User: What surface does this minibinder cover on its target, the bacterial cell division protein ZapA?

Target: MSEKGALTINLLGREFRVGCPEGEEQQLMASVEYLNRKLRETRDTGKVVGNERIALMVALNIAHEFLQRKPGDSGVDGTAIRRRIASMQENLEAALSADQENLF

Starting binder: SSSSSEEIEEDIILLKIAAKFIMSLRKDFKEENGPDGPLKKKDDDGKEIYKLLALAAEALEELLEEFEKELAEAESS

Reply: It covers a largely hydrophobic surface of helices, bordered by strands and charged residues. The binder's first helix lies against target L11, F16, Y34, L35 and F66, while its third runs along target L56, A63, M88 and L92. All structures and outcomes here are computed predictions, with no experimental check.

User: What happens if the binder takes I17V and L52F?

Reply: The variant ranks far worse, so the starting design remains the baseline. Binder I17 rests on target S31 and L35, and L52 sits among target L56, M88, N91 and L92. The variant cannot be placed reliably. Valine may leave a gap or phenylalanine may crowd its pocket, but their effects are inseparable here.

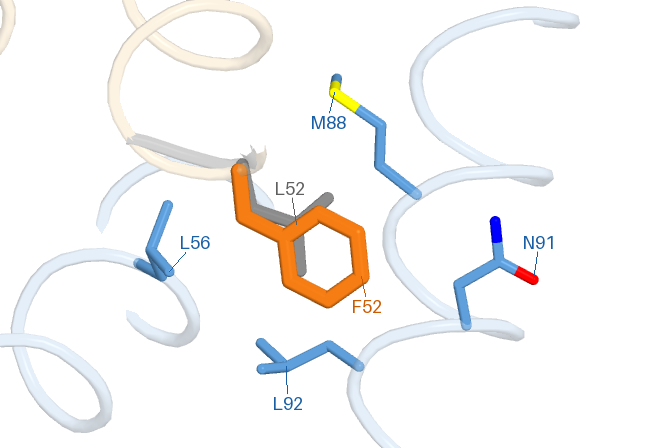
L52F beside target L56, M88, N91 and L92, with the old side chain gray, the new one orange and target residues blue. Here and below, any dashes link polar atoms that lie close in one sampled model; a bond that most other predictions lack is treated as absent in the text.

User: How about L60W with E62K?

Reply: That is a large predicted loss, with no dependable binding arrangement. Binder L60 only grazes target A59 and A63, and E62 forms a salt bridge with target R84. Tryptophan may be too bulky, and lysine would bring a positive charge toward that arginine.

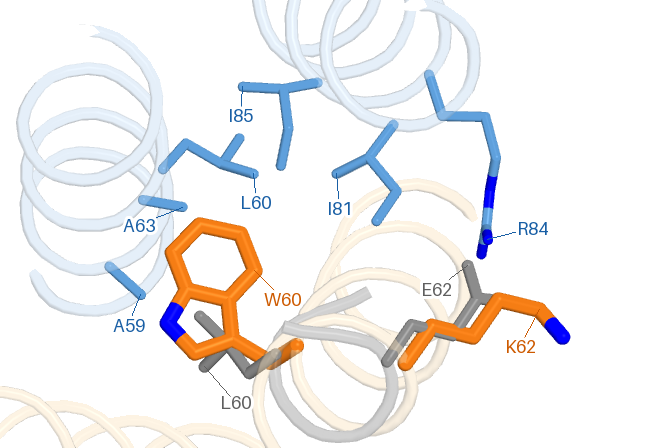
L60W and E62K overlaid on the earlier pose, near target A59, A63 and R84.

User: And D45N, in the third helix?

Reply: It ranks better and becomes the baseline. Binder D45 sits close to target D99, another negative charge. Asparagine is similar in size but neutral, and hydrogen bonds to D99. Trading repulsion for attraction probably explains the gain, even though binder I22 loses contact with target A55 and L56.

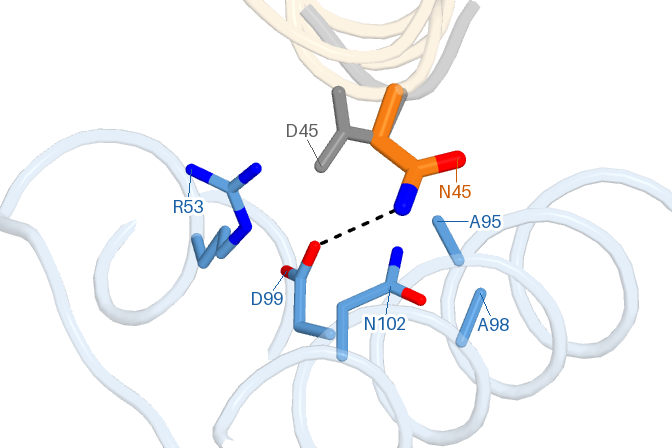
D45N near target A95 and D99.

User: What do L14I and A56V do?

Reply: Together they give a predicted gain, and both are carried forward. Binder I14 keeps leucine's contacts with target S31, Y34, I62 and F66, though not L35. V56 nestles against target L56, L60 and M88, which alanine only brushes. Binder I22 also regains target A55, and N45 meets target A95. Snugger packing is plausible, but this variant cannot apportion the credit.

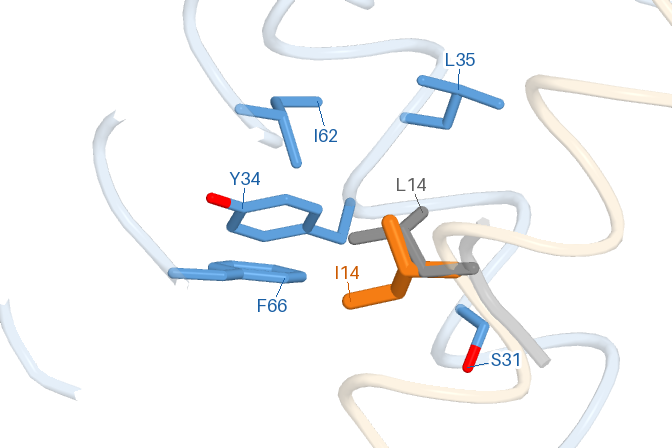
L14I among target S31, Y34, L35, I62 and F66.

User: What about S2R?

Reply: The ranking is essentially unchanged, so it is not kept. Neither serine nor arginine makes a lasting target contact from this loop at the binder's tip.

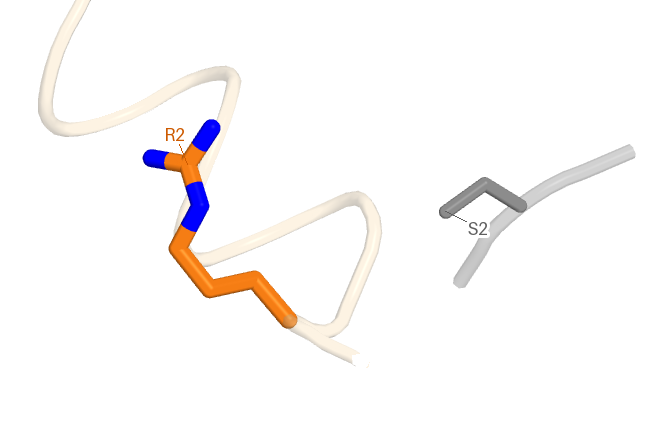
S2R with the old binder overlaid on the new pose, and no target residue near enough to draw.

User: How does L25I fare?

Reply: It ties with the baseline, which stays. Binder L25 lies against target R14, N51 and E52, and isoleucine keeps R14 and E52. The N51 contact appears dispensable.

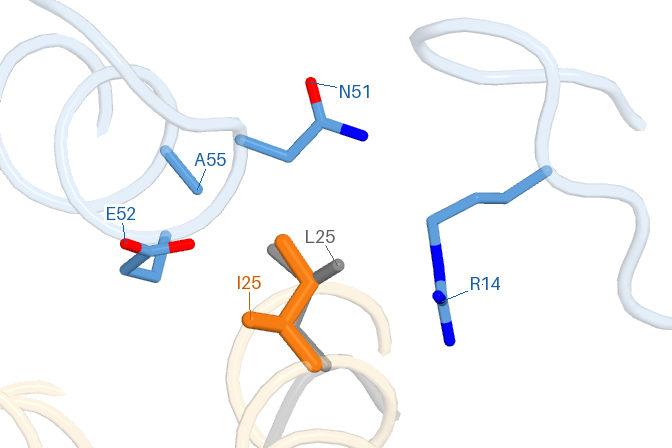
L25I beside target R14, N51 and E52.

User: What if V56A restores the alanine?

Reply: It ranks about the same, and valine stays. The binder's contacts with target L56, L60 and M88 become faint again at no evident cost. That suggests L14I supplies most of the earlier pair's gain.

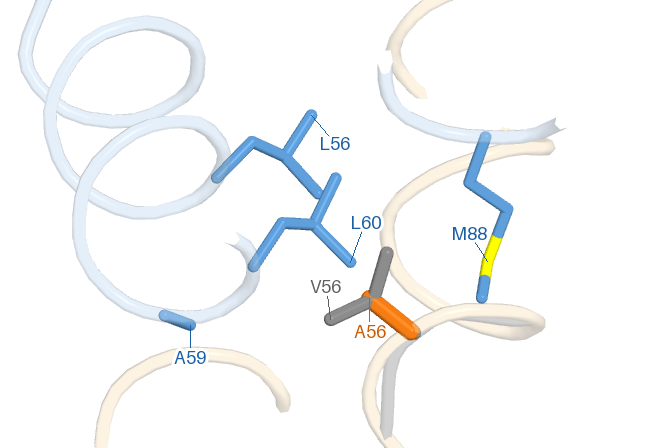
V56A facing target L56, L60 and M88.

User: What comes of E9Y, F21V, L52F and E58K together?

Reply: They underperform badly in silico, leaving the binder's placement uncertain. Binder E9 and E58 only skim target Q27 and R84, respectively, whereas F21 fills a pocket of target L11, L12, F16, L39 and A55. Valine may underfill it. L52F also features in a large loss again, which is suspicious but not proof.

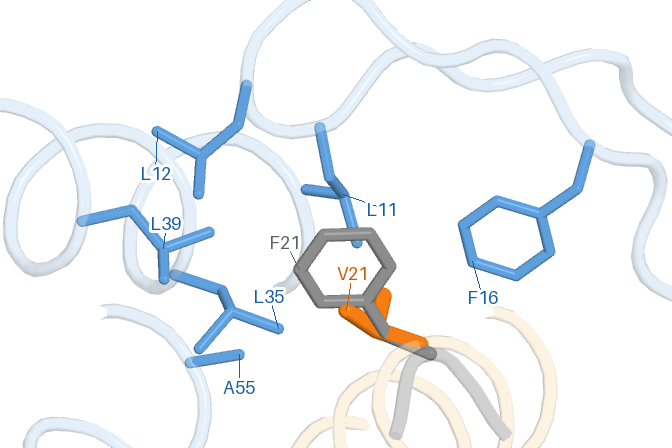
F21V overlaid on the earlier pose, among target L11, L12, F16, L39 and A55.

User: And I14V?

Reply: The prediction holds level, and I14 stays. Valine reaches the same target residues, S31, Y34, I62 and F66. Both side chains branch next to the backbone, so that shape may matter more here than length.

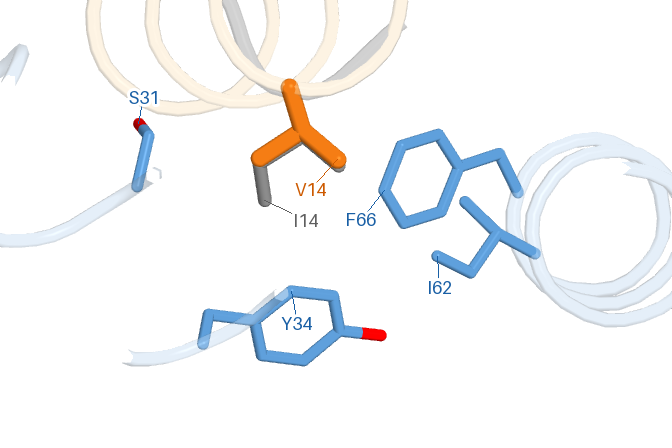
I14V against target S31, Y34, I62 and F66.

User: How about E9A with F21Y?

Reply: The pair ranks alongside the baseline and is not adopted. Binder A9 gives up a faint contact with target Q27. Y21 keeps target L11, F16, L39 and A55, exchanging L12 for R14. The pocket seems to tolerate a ring with a hydroxyl.

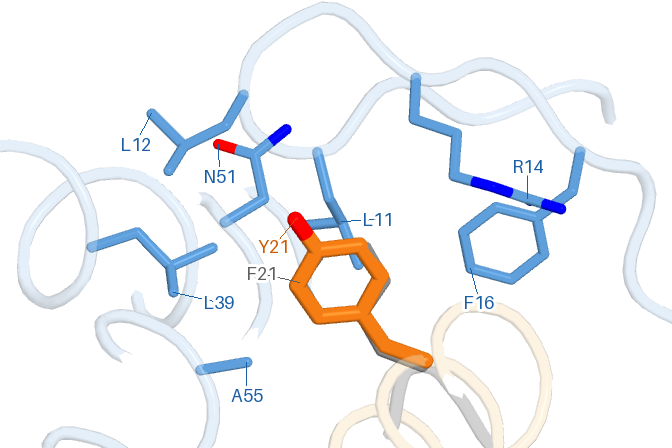
F21Y near target L11, L12, R14, F16 and L39.

User: What about I22R, D43N, V56T and E58K?

Reply: This variant ranks far worse and has no trustworthy pose. Binder I22 lies on target A55, L56 and A59, where arginine would risk burying a charge. T56 adds polarity to another hydrophobic patch, and K58 could repel target R84. Any relief from neutralizing binder D43, a loop residue near target D99, is hidden.

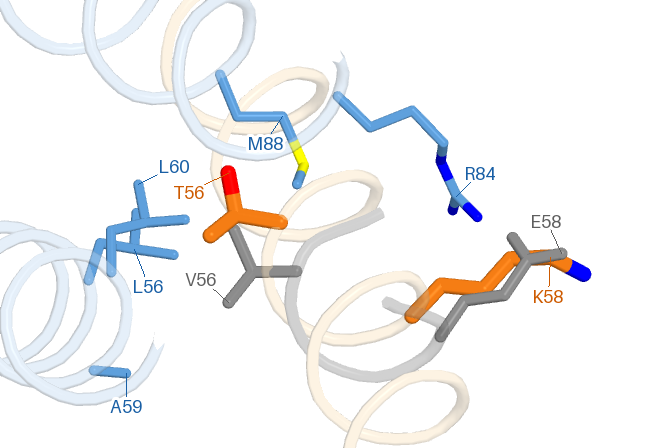
V56T and E58K overlaid on the earlier pose, near target L56, L60, R84 and M88.

User: What does E32Q do?

Reply: It makes no appreciable difference and is left out. In this baseline, neither residue at binder position 32 holds a target contact, so removing the charge likely has little to relieve.

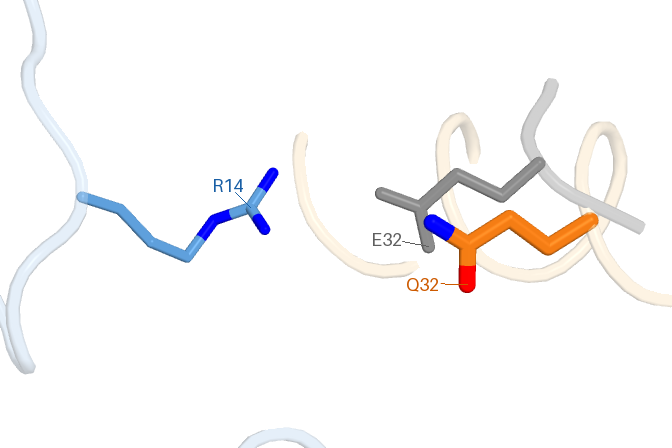
E32Q with target R14 nearby.

User: And D28Y with E62Q?

Reply: The predicted loss is large. Binder D28 and E62 form salt bridges with target R14 and R84, respectively. Y28 hardly reaches R14, and Q62 keeps only a hydrogen bond to R84. Binder E58 picks up a bridge to R84, but N45 loses its packing on target A95 and L52 loses target M88. The original charge pairs probably help position the helices, though neither is tested alone.

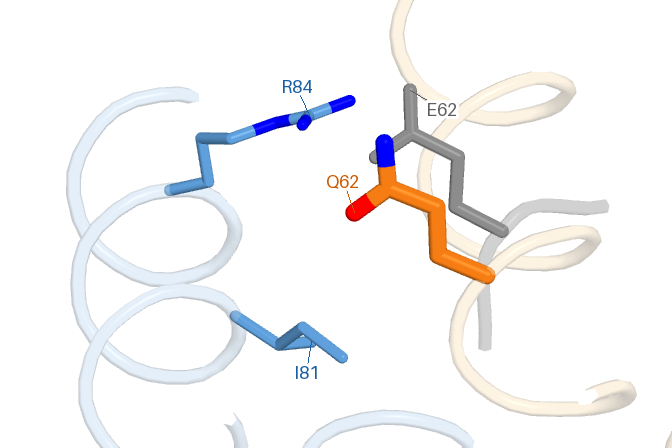
E62Q beside target I81 and R84.

User: How do D11N and I14P fare?

Reply: They rank worse. Binder N11 gives up aspartate's salt bridge to target R69 and only brushes F66. P14 keeps target S31 and Y34 but loses I62 and F66, and proline tends to distort helices. Neighbouring binder residues gain contacts while F21 loses target L39, suggesting that the first helix shifts.

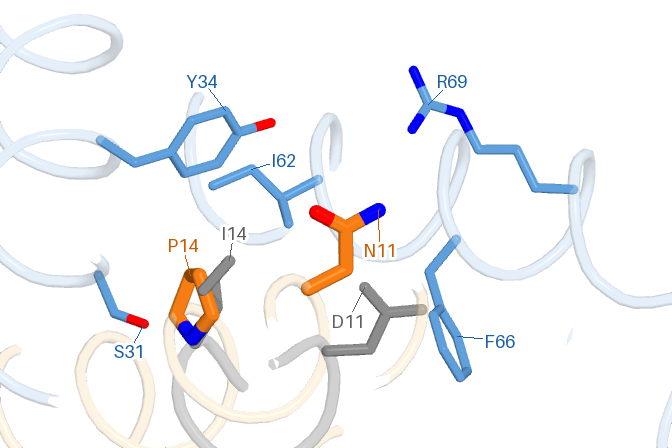
I14P and D11N near target Y34, I62, F66 and R69.

User: What about A18W and E70L?

Reply: The variant underperforms in silico. Binder A18 scarcely meets target L35, while tryptophan reaches L35, L39, A55, V58 and A59. However, binder I14 loses target I62, and L70 still touches target K70 but cannot form glutamate's salt bridge. Crowding or the missing charge pair may outweigh the added packing.

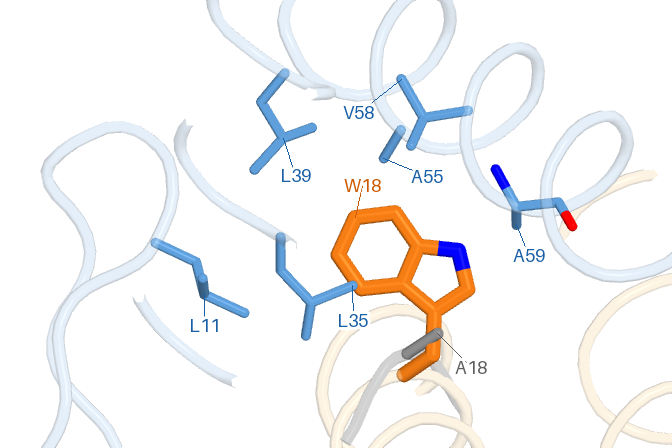
A18W among target L35, L39, A55, V58 and A59.

User: And N45M, L55F, V56R and E62Y?

Reply: They bring a large predicted loss, and no reliable placement emerges. Binder M45 cannot reproduce asparagine's hydrogen bonds to target D99 and the A95 backbone, nor Y62 the salt bridge to target R84. R56 puts a charge toward hydrophobic target L56, L60 and M88, and F55 adds bulk near M88. Any of these could contribute.

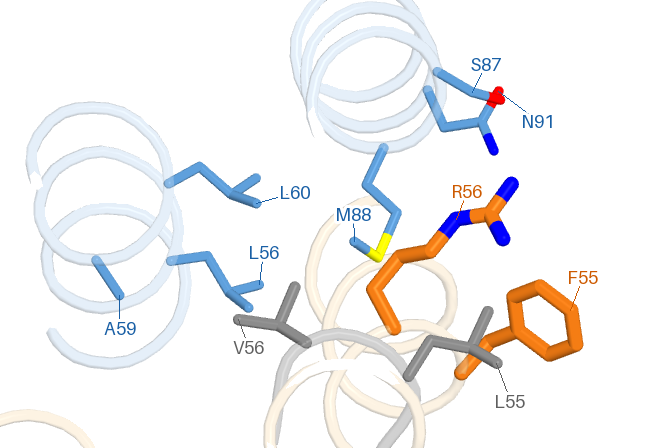
V56R and L55F overlaid on the earlier pose, near target L56, L60 and M88.

User: What happens with E7R, I13R, F21L and A59L?

Reply: This variant outperforms the baseline in silico and replaces it. Binder L59 extends alanine's contact with target M88 to I85, and L21 preserves phenylalanine's pocket contacts. R13 keeps target Q27, loses L28 and hydrogen bonds to S31, while R7 just grazes target R69.

Elsewhere, binder I17, S24 and L55 gain target L11, F16 and M88, respectively, while V56 loses M88 and L63 loses target L67. The fuller packing and new hydrogen bond may help, but no single change can claim the gain.

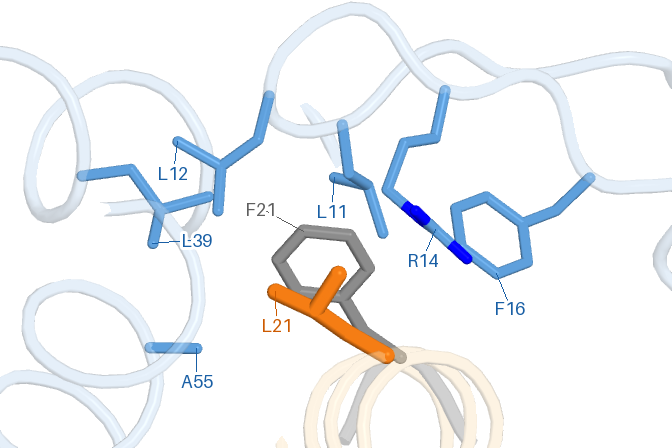
F21L within target L11, L12, F16, L39 and A55.

User: How about E10S, L53Q, L59I and E66L?

Reply: The ranking falls sharply. Binder L53 rests on target E52 and L56, whereas glutamine holds no lasting contact. I59 keeps target M88 but swaps I85 for L56 and L60, and L66 moves from target V76 to I81. Position 10 stays marginal. Binder L21 also loses target L12, and N45 loses target A95. Losing the hydrophobic L53 is a plausible cause, though not isolated.

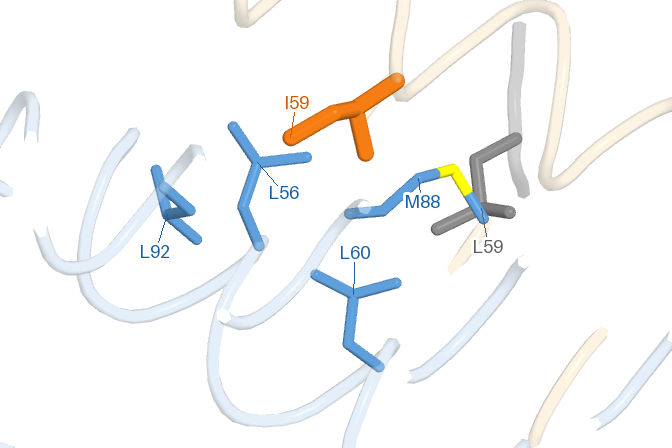
L59I near target L56, L60 and M88, with the old binder overlaid on the new pose.

User: What do L15F and K20Q do?

Reply: They leave the ranking about level and are not kept. Binder F15 adds target I62 and A63 to leucine's F66 contact, while Q20 loosens lysine's contact with target V18. The effects may cancel, or both may be small.

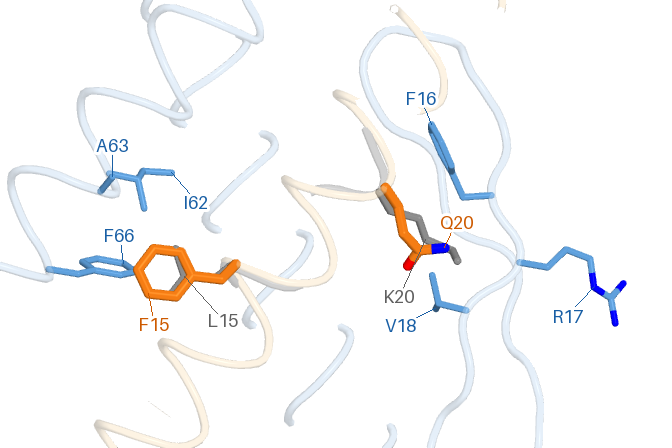
L15F and K20Q near target V18, I62, A63 and F66.

User: Which design is best overall, and what does this target want?

Reply: The best carries E7R, I13R, L14I, F21L, D45N, A56V and A59L. It ranks far better than the start and has a confidently predicted interface.

Final binder: SSSSSERIEEDIRILKIAAKLIMSLRKDFKEENGPDGPLKKKDDNGKEIYKLLALVAELLEELLEEFEKELAEAESS

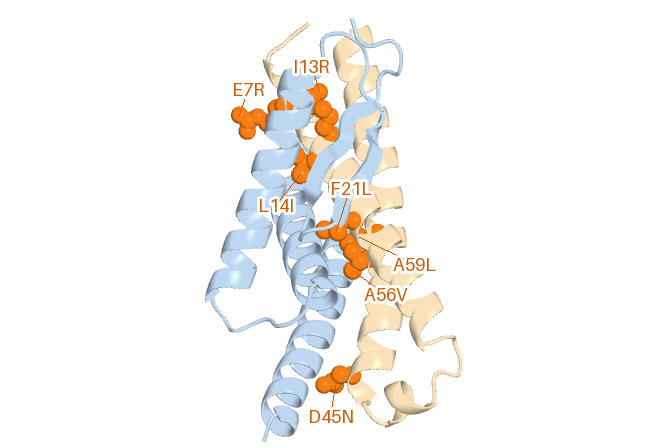
The final complex, with the target pale blue, the binder pale orange and side chains that differ from the start as orange spheres.

The predictions favor two hydrophobic helix faces with polar partners at their edges. On the binder's first helix, position 14 suits isoleucine or valine against target Y34, I62 and F66. Position 21 accepts leucine or an aromatic ring by target L11 and F16, with I17, I22 and L25 packing alongside. On the third helix, binder I49, L52, L53, L59 and L63 cover the stretch around target L56, I81, I85 and M88, while position 56 can stay small.

At the edges, the clearest preference is for asparagine over aspartate at binder position 45, opposite target D99. The best design also keeps acidic binder residues 11, 28, 62 and 70 facing target R69, R14, R84 and K70, respectively.

The predictions argue against breaking those charge pairs, placing proline at binder position 14, putting charged or polar groups at 22, 53 or 56, and adding bulky rings at 18, 52 or 60. These cautions come from combined changes, so each is tentative.